Side-chain edits at the interface of a nanobody with a nitroreductase

The nanobody covered a surface of an Actinomycetes nitroreductase made up of the N-terminal helix, a nonpolar patch on neighboring strands, and a stretch of strand and loop rich in basic side chains. Nothing was assayed, and all structures and effects on binding were computed.

Target sequence: MDWSRENAEQYMSSGGTEGTEMKGKPVVLLTTVGAKTGKLRKTPLMRVEHNGQYAIVASLGGAPKHPVWYHNVVKNPRVELQDGTVTGDYDAREVFGDEKAQWWERAVAAWPDYADYQQKTDREIPVFVLTPVG

Starting binder: QVQLVESGGGSVQAGGSLRLSCAASGYTSYIPAMAWFRQAPGKGDERVAVIFKEPGMTNYADSVKGRFTISQDNAKNTVYLQMNSLKPEDTALYYCASAEEDDDDDPKHNWGQGTQVTVSS

Predicted starting complex, target first:
Amino acid sequence: MDWSRENAEQYMSSGGTEGTEMKGKPVVLLTTVGAKTGKLRKTPLMRVEHNGQYAIVASLGGAPKHPVWYHNVVKNPRVELQDGTVTGDYDAREVFGDEKAQWWERAVAAWPDYADYQQKTDREIPVFVLTPVG
Amino acid sequence: QVQLVESGGGSVQAGGSLRLSCAASGYTSYIPAMAWFRQAPGKGDERVAVIFKEPGMTNYADSVKGRFTISQDNAKNTVYLQMNSLKPEDTALYYCASAEEDDDDDPKHNWGQGTQVTVSS
């Protein structure tokens, strides 16, 4: 197991309290199935929550290409999300139009840098909404 | 090809401070995580500190918590390790690592050559 994956797992096994020095912004841990390999991939993301649903934002800090996890979610939209000590399964759905605009506003409210990231890139940054399974 | 160049090592007395730098260049893919490792004489590698660039999440080895701080400057593609309250046990070759994202394969790891830190009693 590589050191970057092991470290993300160690962070979340502590209940999401390690690494809080990153300006006190809460984070969640997304687990996706690799689109090519089928291996589980863990990615820390900013927490964007509203009424039991979450948004995950494929910003990569404004990089010109989508993150690898974007392609994983498109191929297999059943994902796991850990928020603090709570872990659950979610179905991911990419949002567009007015629904995306609403979630984008929530994302920027949670992490204002998202607005700057969109200005850095020509790609439209995707947003998925995660709905609890069950 | 990503190249990592460390600087800022040297000799200090116990209780002193040093700041290490690791400059990344030559990357063609996104690098989601960077880390500092150390190797003391006669010991295996120890992962000292990790930073995930987005959202800036950090993690530390228990042996350095409260004394060392990893940080980043995205404009310079550089990560730092601020080492305070240094102890003789912190004497080691300090080197940085990066995890370059690839098409859902395991991350491609790159390693620097390191910079020596020596802490005297």

Numbering ran sequentially along each chain, without an antibody scheme. Initially, binder Ala33, Ala35, Phe37, Val50, Ala97, Ala99, His109 and Trp111 surrounded target Trp3. The binder's CDR2 loop lay on the nonpolar patch, and its acidic CDR3 faced target Arg5, Lys36 and Arg41. Each step edited the running best binder, and only predicted improvements were carried forward.

Step 1 put tryptophan in place of Tyr30, leucine in place of Ala33 and tyrosine in place of Thr58. The old residues had, respectively, touched target Leu60, touched Trp3 and grazed the loop around Gly19. The variant probably bound about as strongly and was not kept. Trp30 met target Ala63, Leu33 added Ser4 and Tyr58 reached Met22, without evident net benefit.

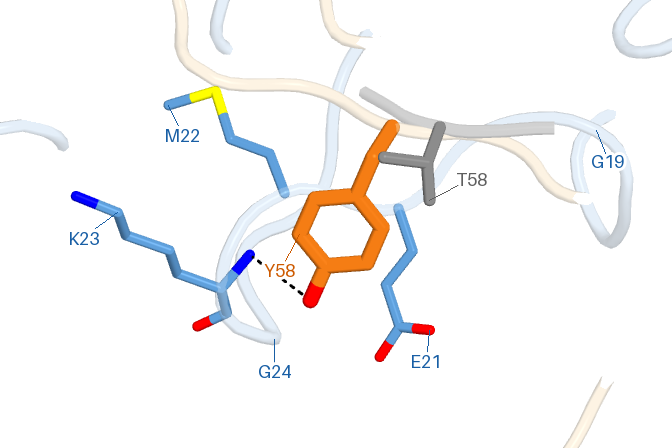
Tyrosine in place of Thr58 near target Glu21 and Met22, with the old side chain gray, the new one orange and target residues blue. Here and below, any dashes link polar atoms that lie close in one sampled model; the description keeps to bonds found in a majority of the models.

Step 2 put phenylalanine in place of Ser29, tryptophan in place of Phe52 and leucine in place of Met57. Ser29 had lacked a stable partner, Phe52 had touched target Ala8 and Pro44, and Met57 target Tyr11 and Pro44. With these edits, the modelled binder appeared to bind more tightly and became the running best. Phe29 rested on target Lys65, Leu57 retained Tyr11, and Trp52 met Ser4 and Pro44 while hydrogen bonding to Asn7. Tryptophan's ring NH, which phenylalanine lacks, may have helped, although no edit was tested alone.

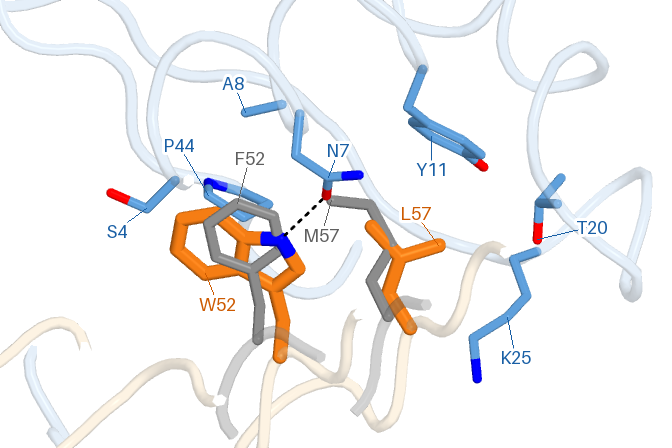
Tryptophan in place of Phe52 and leucine in place of Met57, with target Asn7, Tyr11 and Pro44.

Step 3 put tyrosine in place of Phe29, aspartate in place of Glu101 and valine in place of Asp103. Phe29 had touched target Lys65, and the acids had formed salt bridges with target Arg41 and Lys36, respectively. Together, the edits were a roughly neutral change for predicted binding. Tyr29 and Asp101 preserved those interactions, as suited conservative replacements, while Val103 gave up the Lys36 bridge.

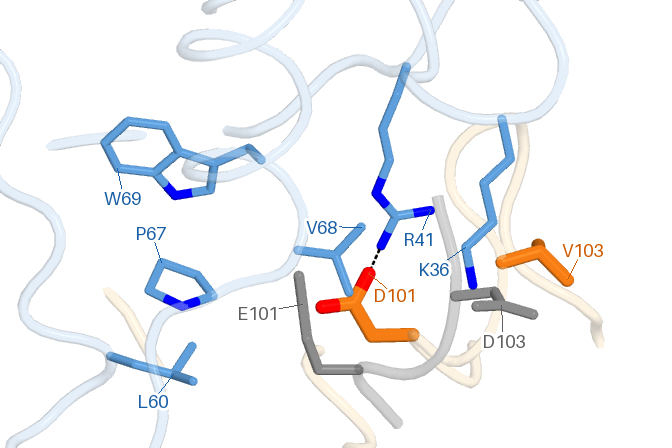
Aspartate in place of Glu101 and valine in place of Asp103, with target Lys36, Arg41 and Val68.

Step 4 put histidine in place of Met34, arginine in place of Asn59 and leucine in place of Pro107. Asn59 had hydrogen bonded to target Asn7, while the others had made only glancing contact. The predicted effect on binding was unfavorable. Arg59 bonded to target Gln10 instead, Leu107 met Arg5, and His34 stayed marginal. Lost CDR2 packing against target Tyr11 and Pro44 may have contributed.

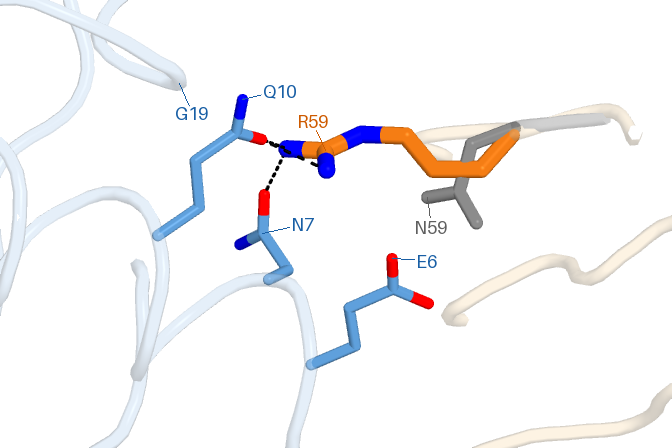
Arginine in place of Asn59, with target Asn7 and Gln10 and the old binder overlaid on the new pose.

Step 5 put aspartate in place of Pro107, which had only brushed target Asp2, Ser4 and Arg41. The variant probably bound more strongly, according to the model, and became the running best. Asp107 formed salt bridges with target Arg5 and Arg41, while binder Asp106 lost its bridge to Arg5. Placing a carboxylate between these arginines was the likely source of the gain.

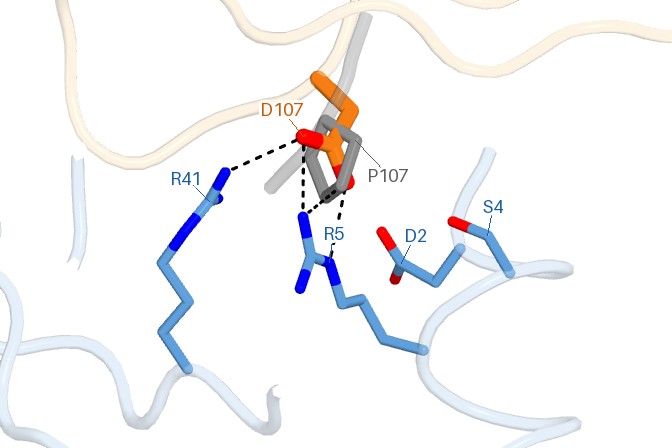
Aspartate in place of Pro107, with target Asp2, Ser4, Arg5 and Arg41.

Step 6 put glycine in place of Asp103, whose backbone had hydrogen bonded to target Lys36. With glycine, the modelled binder appeared to bind less tightly. That bond disappeared, the binder shifted, and its Arg47 lost a hydrogen bond to target Gln10. Because valine had been tolerated here in step 3, glycine's flexibility seemed a likelier cause than lost charge.

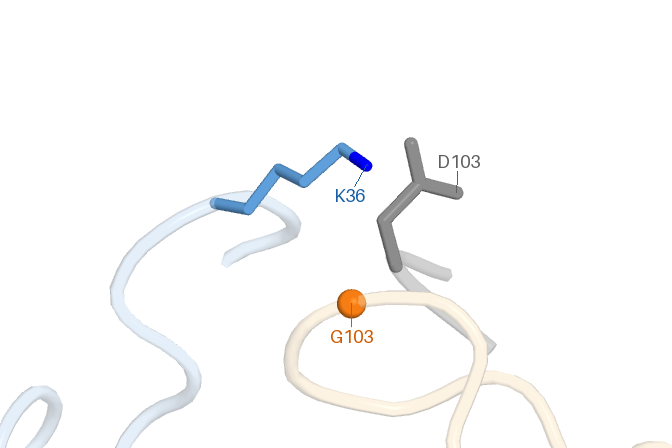
Glycine in place of Asp103, with target Lys36 and the old binder overlaid on the new pose.

Step 7 put serine in place of Glu54, glutamine in place of Pro55 and isoleucine in place of Asn59. Glu54 had hydrogen bonded to target Ser59, Tyr114 and the Gly61 backbone, and Asn59 to target Asn7. Pro55 had covered target Val27, Pro44, Leu45 and Met46. The combination was a large setback for predicted binding, and the binder could not be placed reliably. Removing hydrogen-bonding groups and setting an amide on a nonpolar patch were plausible causes.

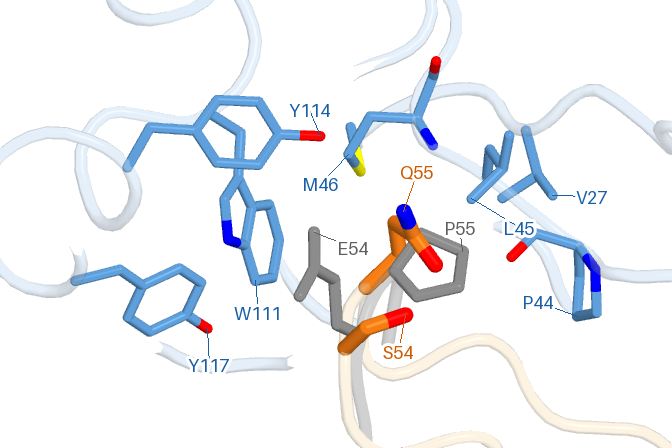
Serine in place of Glu54 and glutamine in place of Pro55, overlaid on the earlier pose with target Val27, Met46 and Tyr114.

Step 8 put isoleucine in place of Tyr30, glutamate in place of Ala33 and methionine in place of Leu57. Tyr30 had touched target Leu60 and Gly61, Ala33 target Trp3, and Leu57 target Tyr11 and Pro44. The computed effect on binding was strongly unfavorable. In a shifted pose, Ile30 met target Leu60 and Ala63, Glu33 hydrogen bonded to Ser4, and Met57 moved to Met22. A charge beside the target's Trp3 ring may have been costly.

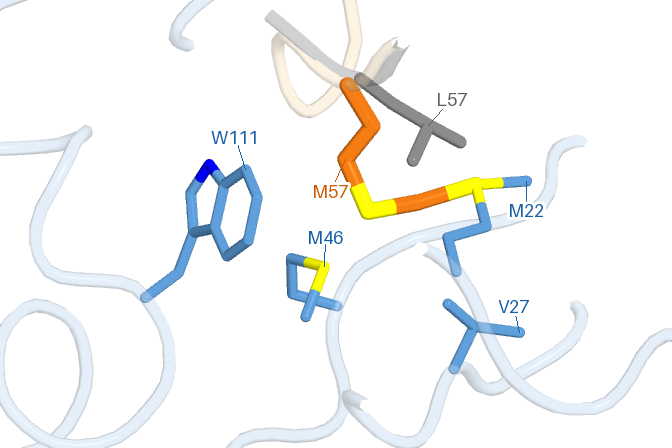
Methionine in place of Leu57, with target Met22 and Val27 and the old binder overlaid on the new pose.

Step 9 put leucine in place of Tyr30, tyrosine in place of Glu101 and phenylalanine in place of Asp105. Tyr30 had touched target Leu60 and Gly61, Glu101 had paired with Arg41, and Asp105 had hydrogen bonded to the target backbone from Ala35 to Thr37. The variant was predicted to bind far less strongly. No dependable pose emerged, but aromatic rings presumably could not replace carboxylates against this basic, polar surface.

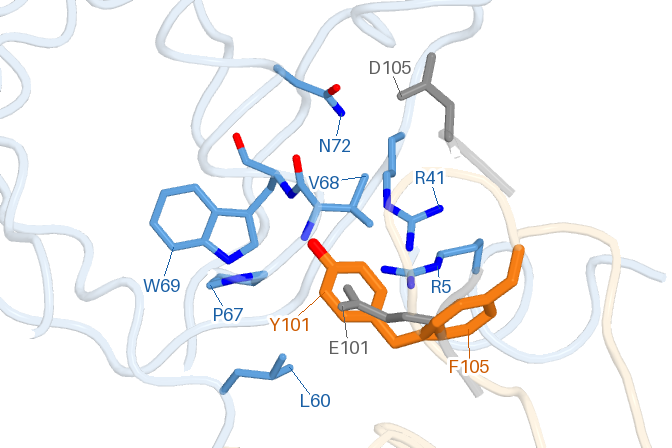
Tyrosine in place of Glu101 and phenylalanine in place of Asp105, overlaid on the earlier pose with target Arg5, Arg41 and Val68.

Step 10 put tyrosine in place of Ala33, glycine in place of Val50 and serine in place of Asp105. The first two had flanked target Trp3, and Asp105 had held the target's Lys36 loop. So edited, the modelled binder appeared to bind less tightly. Tyr33 kept target Trp3 and hydrogen bonded to Asn7, but Gly50 and Ser105 largely disengaged, which probably outweighed that addition.

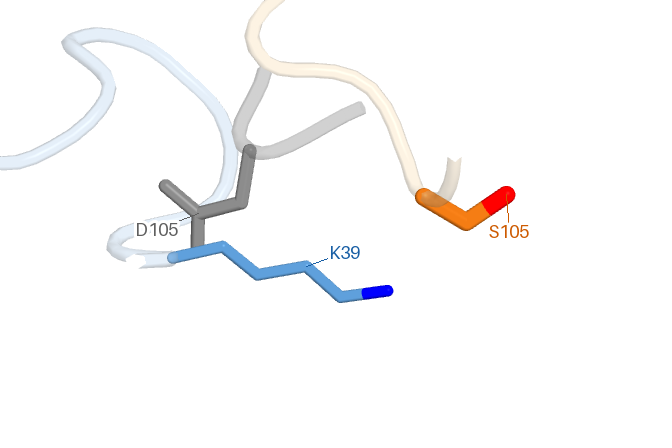
Serine in place of Asp105, with target Lys39 and the old binder overlaid on the new pose.

Step 11 put lysine in place of Ala35, aspartate in place of Val50 and phenylalanine in place of Leu57. Ala35 and Val50 had lined the pocket for target Trp3, and Leu57 had touched target Tyr11 and Pro44. These edits were a severe setback for predicted binding and left the pose uncertain. Burying charged groups around the indole ring was a likely penalty.

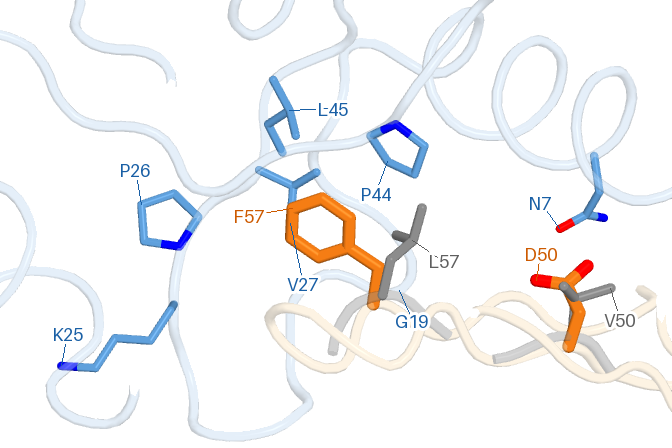
Aspartate in place of Val50 and phenylalanine in place of Leu57, overlaid on the earlier pose with target Asn7, Val27 and Pro44.

Step 12 put alanine in place of Leu57, glutamate in place of Asp104 and asparagine in place of Asp107. Leu57 had rested on target Tyr11 and Pro44, Asp104 had skimmed the Lys36 loop, and Asp107 had bridged Arg5 and Arg41. The predicted effect on binding was strongly unfavorable. The Glu104 backbone bonded to target Arg41, but Ala57 lost its packing and Asn107 the salt bridges. This agreed with step 5 on the value of that charge, without isolating it.

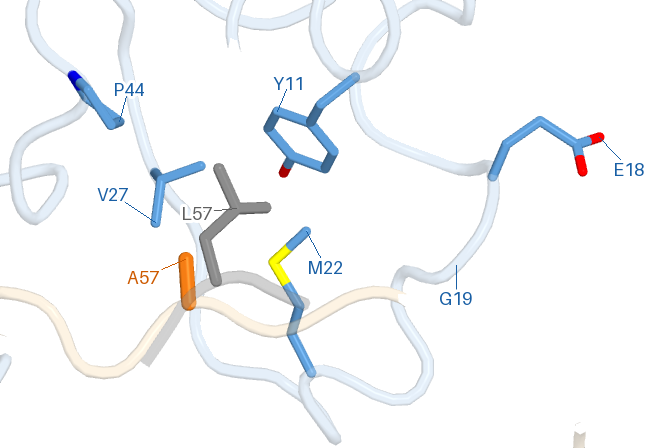
Alanine in place of Leu57, with target Tyr11, Met22 and Pro44.

Step 13 put tyrosine in place of Asn59, which had hydrogen bonded to target Asn7 and touched Tyr11. In the model, the variant probably bound about as strongly. Tyr59 lay against target Asn7 and Gln10, so ring packing may have compensated for the missing hydrogen bond.

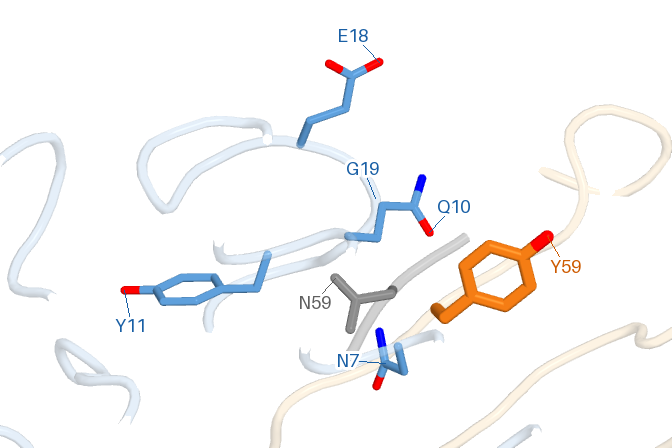
Tyrosine in place of Asn59, with target Asn7, Gln10 and Tyr11.

Step 14 put valine in place of Ala35, alanine in place of Thr58 and arginine in place of Ala99. Both original alanines had touched target Trp3, and Thr58 had grazed Gly19. With these edits, the modelled binder appeared to bind less tightly. It moved, bringing Val35 to target Tyr11 and Met12, the Ala58 backbone to Lys25, and Arg99 to Ser13, near the like-charged Arg41. The larger side chains may have crowded target Trp3 out of its pocket.

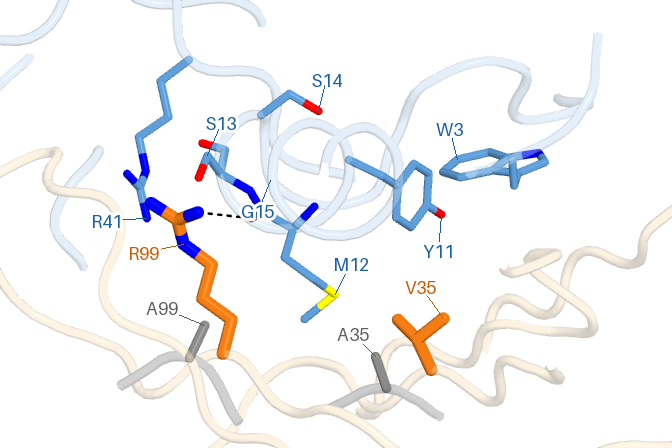
Valine in place of Ala35 and arginine in place of Ala99, with target Trp3, Tyr11, Ser13 and Arg41.

Step 15 put arginine in place of Leu57, proline in place of Asn59 and glutamate in place of Asp104. Leu57 had touched target Tyr11 and Pro44, Asn59 had bonded to Asn7, and Asp104 had been peripheral. The edits were a large setback for computed binding. In an altered pose, Arg57 bonded to target Asn7, Glu104 met Lys39 and Arg41, and Pro59 found no lasting partner. Lost nonpolar packing and backbone strain from proline were possible causes.

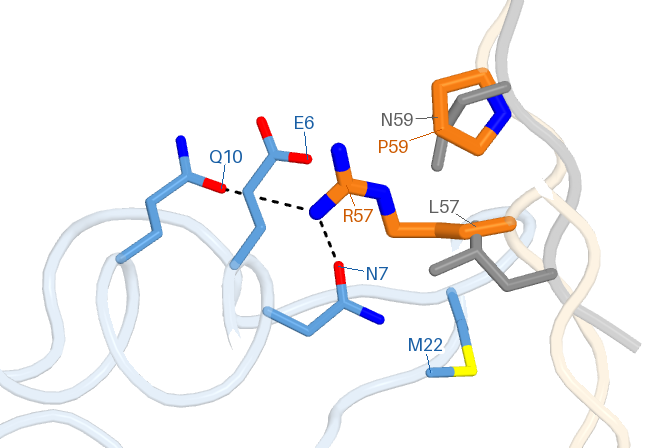
Arginine in place of Leu57 and proline in place of Asn59, with target Asn7 and Gln10 and the old binder overlaid on the new pose.

Step 16 put glutamine in place of Trp52, leucine in place of Ala99 and asparagine in place of His109. Trp52 had spanned target Ser4, Arg5, Ala8 and Pro44, and the others had touched Trp3. The predicted effect on binding was strongly unfavorable. Gln52 kept a bond to the target's Ser4 backbone but packed only against Asn7, Leu99 touched Trp3 and Ser4, and Asn109 nearly left Trp3. The loss of aromatic surface probably contributed.

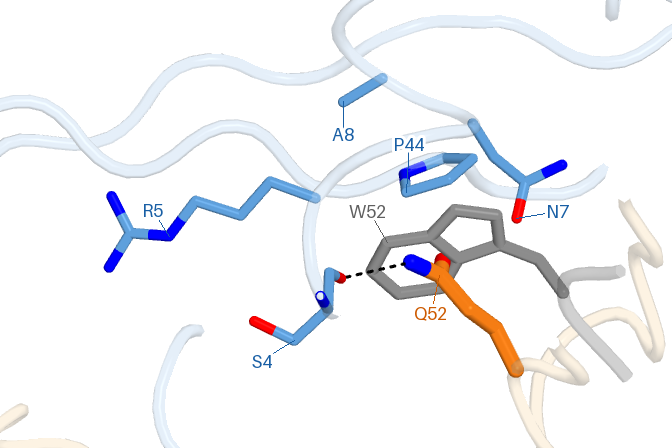
Glutamine in place of Trp52, with target Ser4, Asn7 and Pro44.

Step 17 put isoleucine in place of both Pro32 and Pro55, and aspartate in place of Glu101. Pro32 had lacked a stable partner, Pro55 had covered the nonpolar patch, and Glu101 had engaged target Arg41 and Val68. The variant was predicted to bind far more strongly and became the running best. Ile32 only brushed the target, Ile55 covered the same patch, and Asp101 added a salt bridge to target Arg5 and contact with Leu60. Better nonpolar fit and charge pairing may have helped, but the contacts did not single out a cause, and Asp101 had also appeared in the neutral step 3.

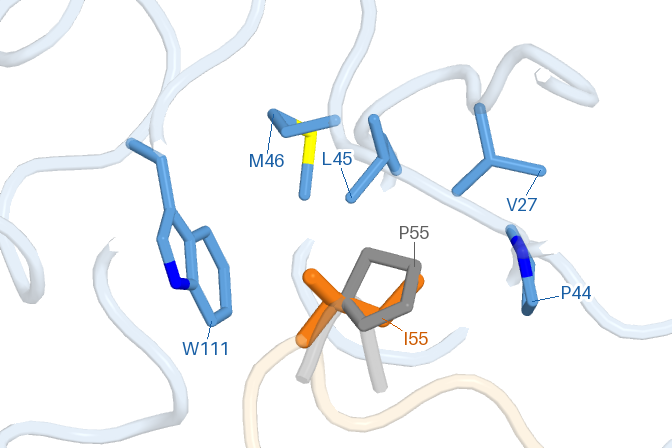
Isoleucine in place of Pro55, with target Val27, Pro44, Leu45 and Met46.

The best design overall combined steps 2, 5 and 17, carrying Phe29, Ile32, Trp52, Ile55, Leu57, Asp101 and Asp107. Its predicted binding was far better than that of the starting binder.

Final binder: QVQLVESGGGSVQAGGSLRLSCAASGYTFYIIAMAWFRQAPGKGDERVAVIWKEIGLTNYADSVKGRFTISQDNAKNTVYLQMNSLKPEDTALYYCASAEDDDDDDDKHNWGQGTQVTVSS

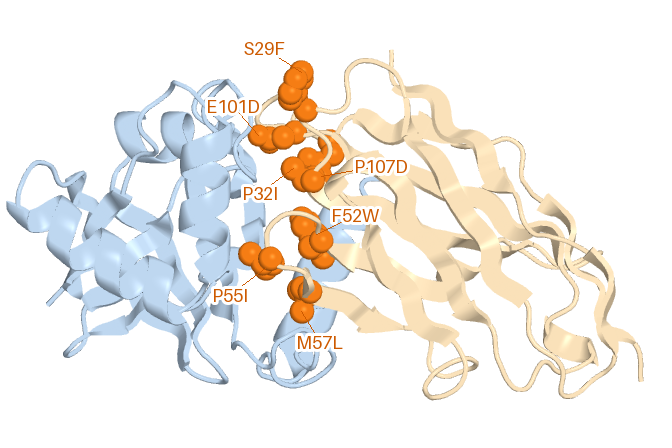
The final complex, with the target pale blue, the binder pale orange and side chains that differ from the start as orange spheres.

Overall, the predictions favored an uncharged pocket for target Trp3, lined by small side chains at binder positions 33, 35, 97 and 99, valine at 50 and rings at 37, 109 and 111. In CDR2 they favored tryptophan at 52 against the target helix, a hydrogen-bonding glutamate at 54, and branched aliphatic residues at 55 and 57 over target Val27 and Pro44. In CDR3 they favored aspartates at 101 and 107 facing target Arg5 and Arg41, and at 104 and 105 along the target stretch from Gly34 to Lys39. Binder position 59 accepted asparagine or tyrosine. The predictions disfavored glycine at 103 and, on the less direct evidence of combined edits, charges in the Trp3 pocket, small or polar residues over the nonpolar patch, and removal of the acids at 54, 101, 105 and 107.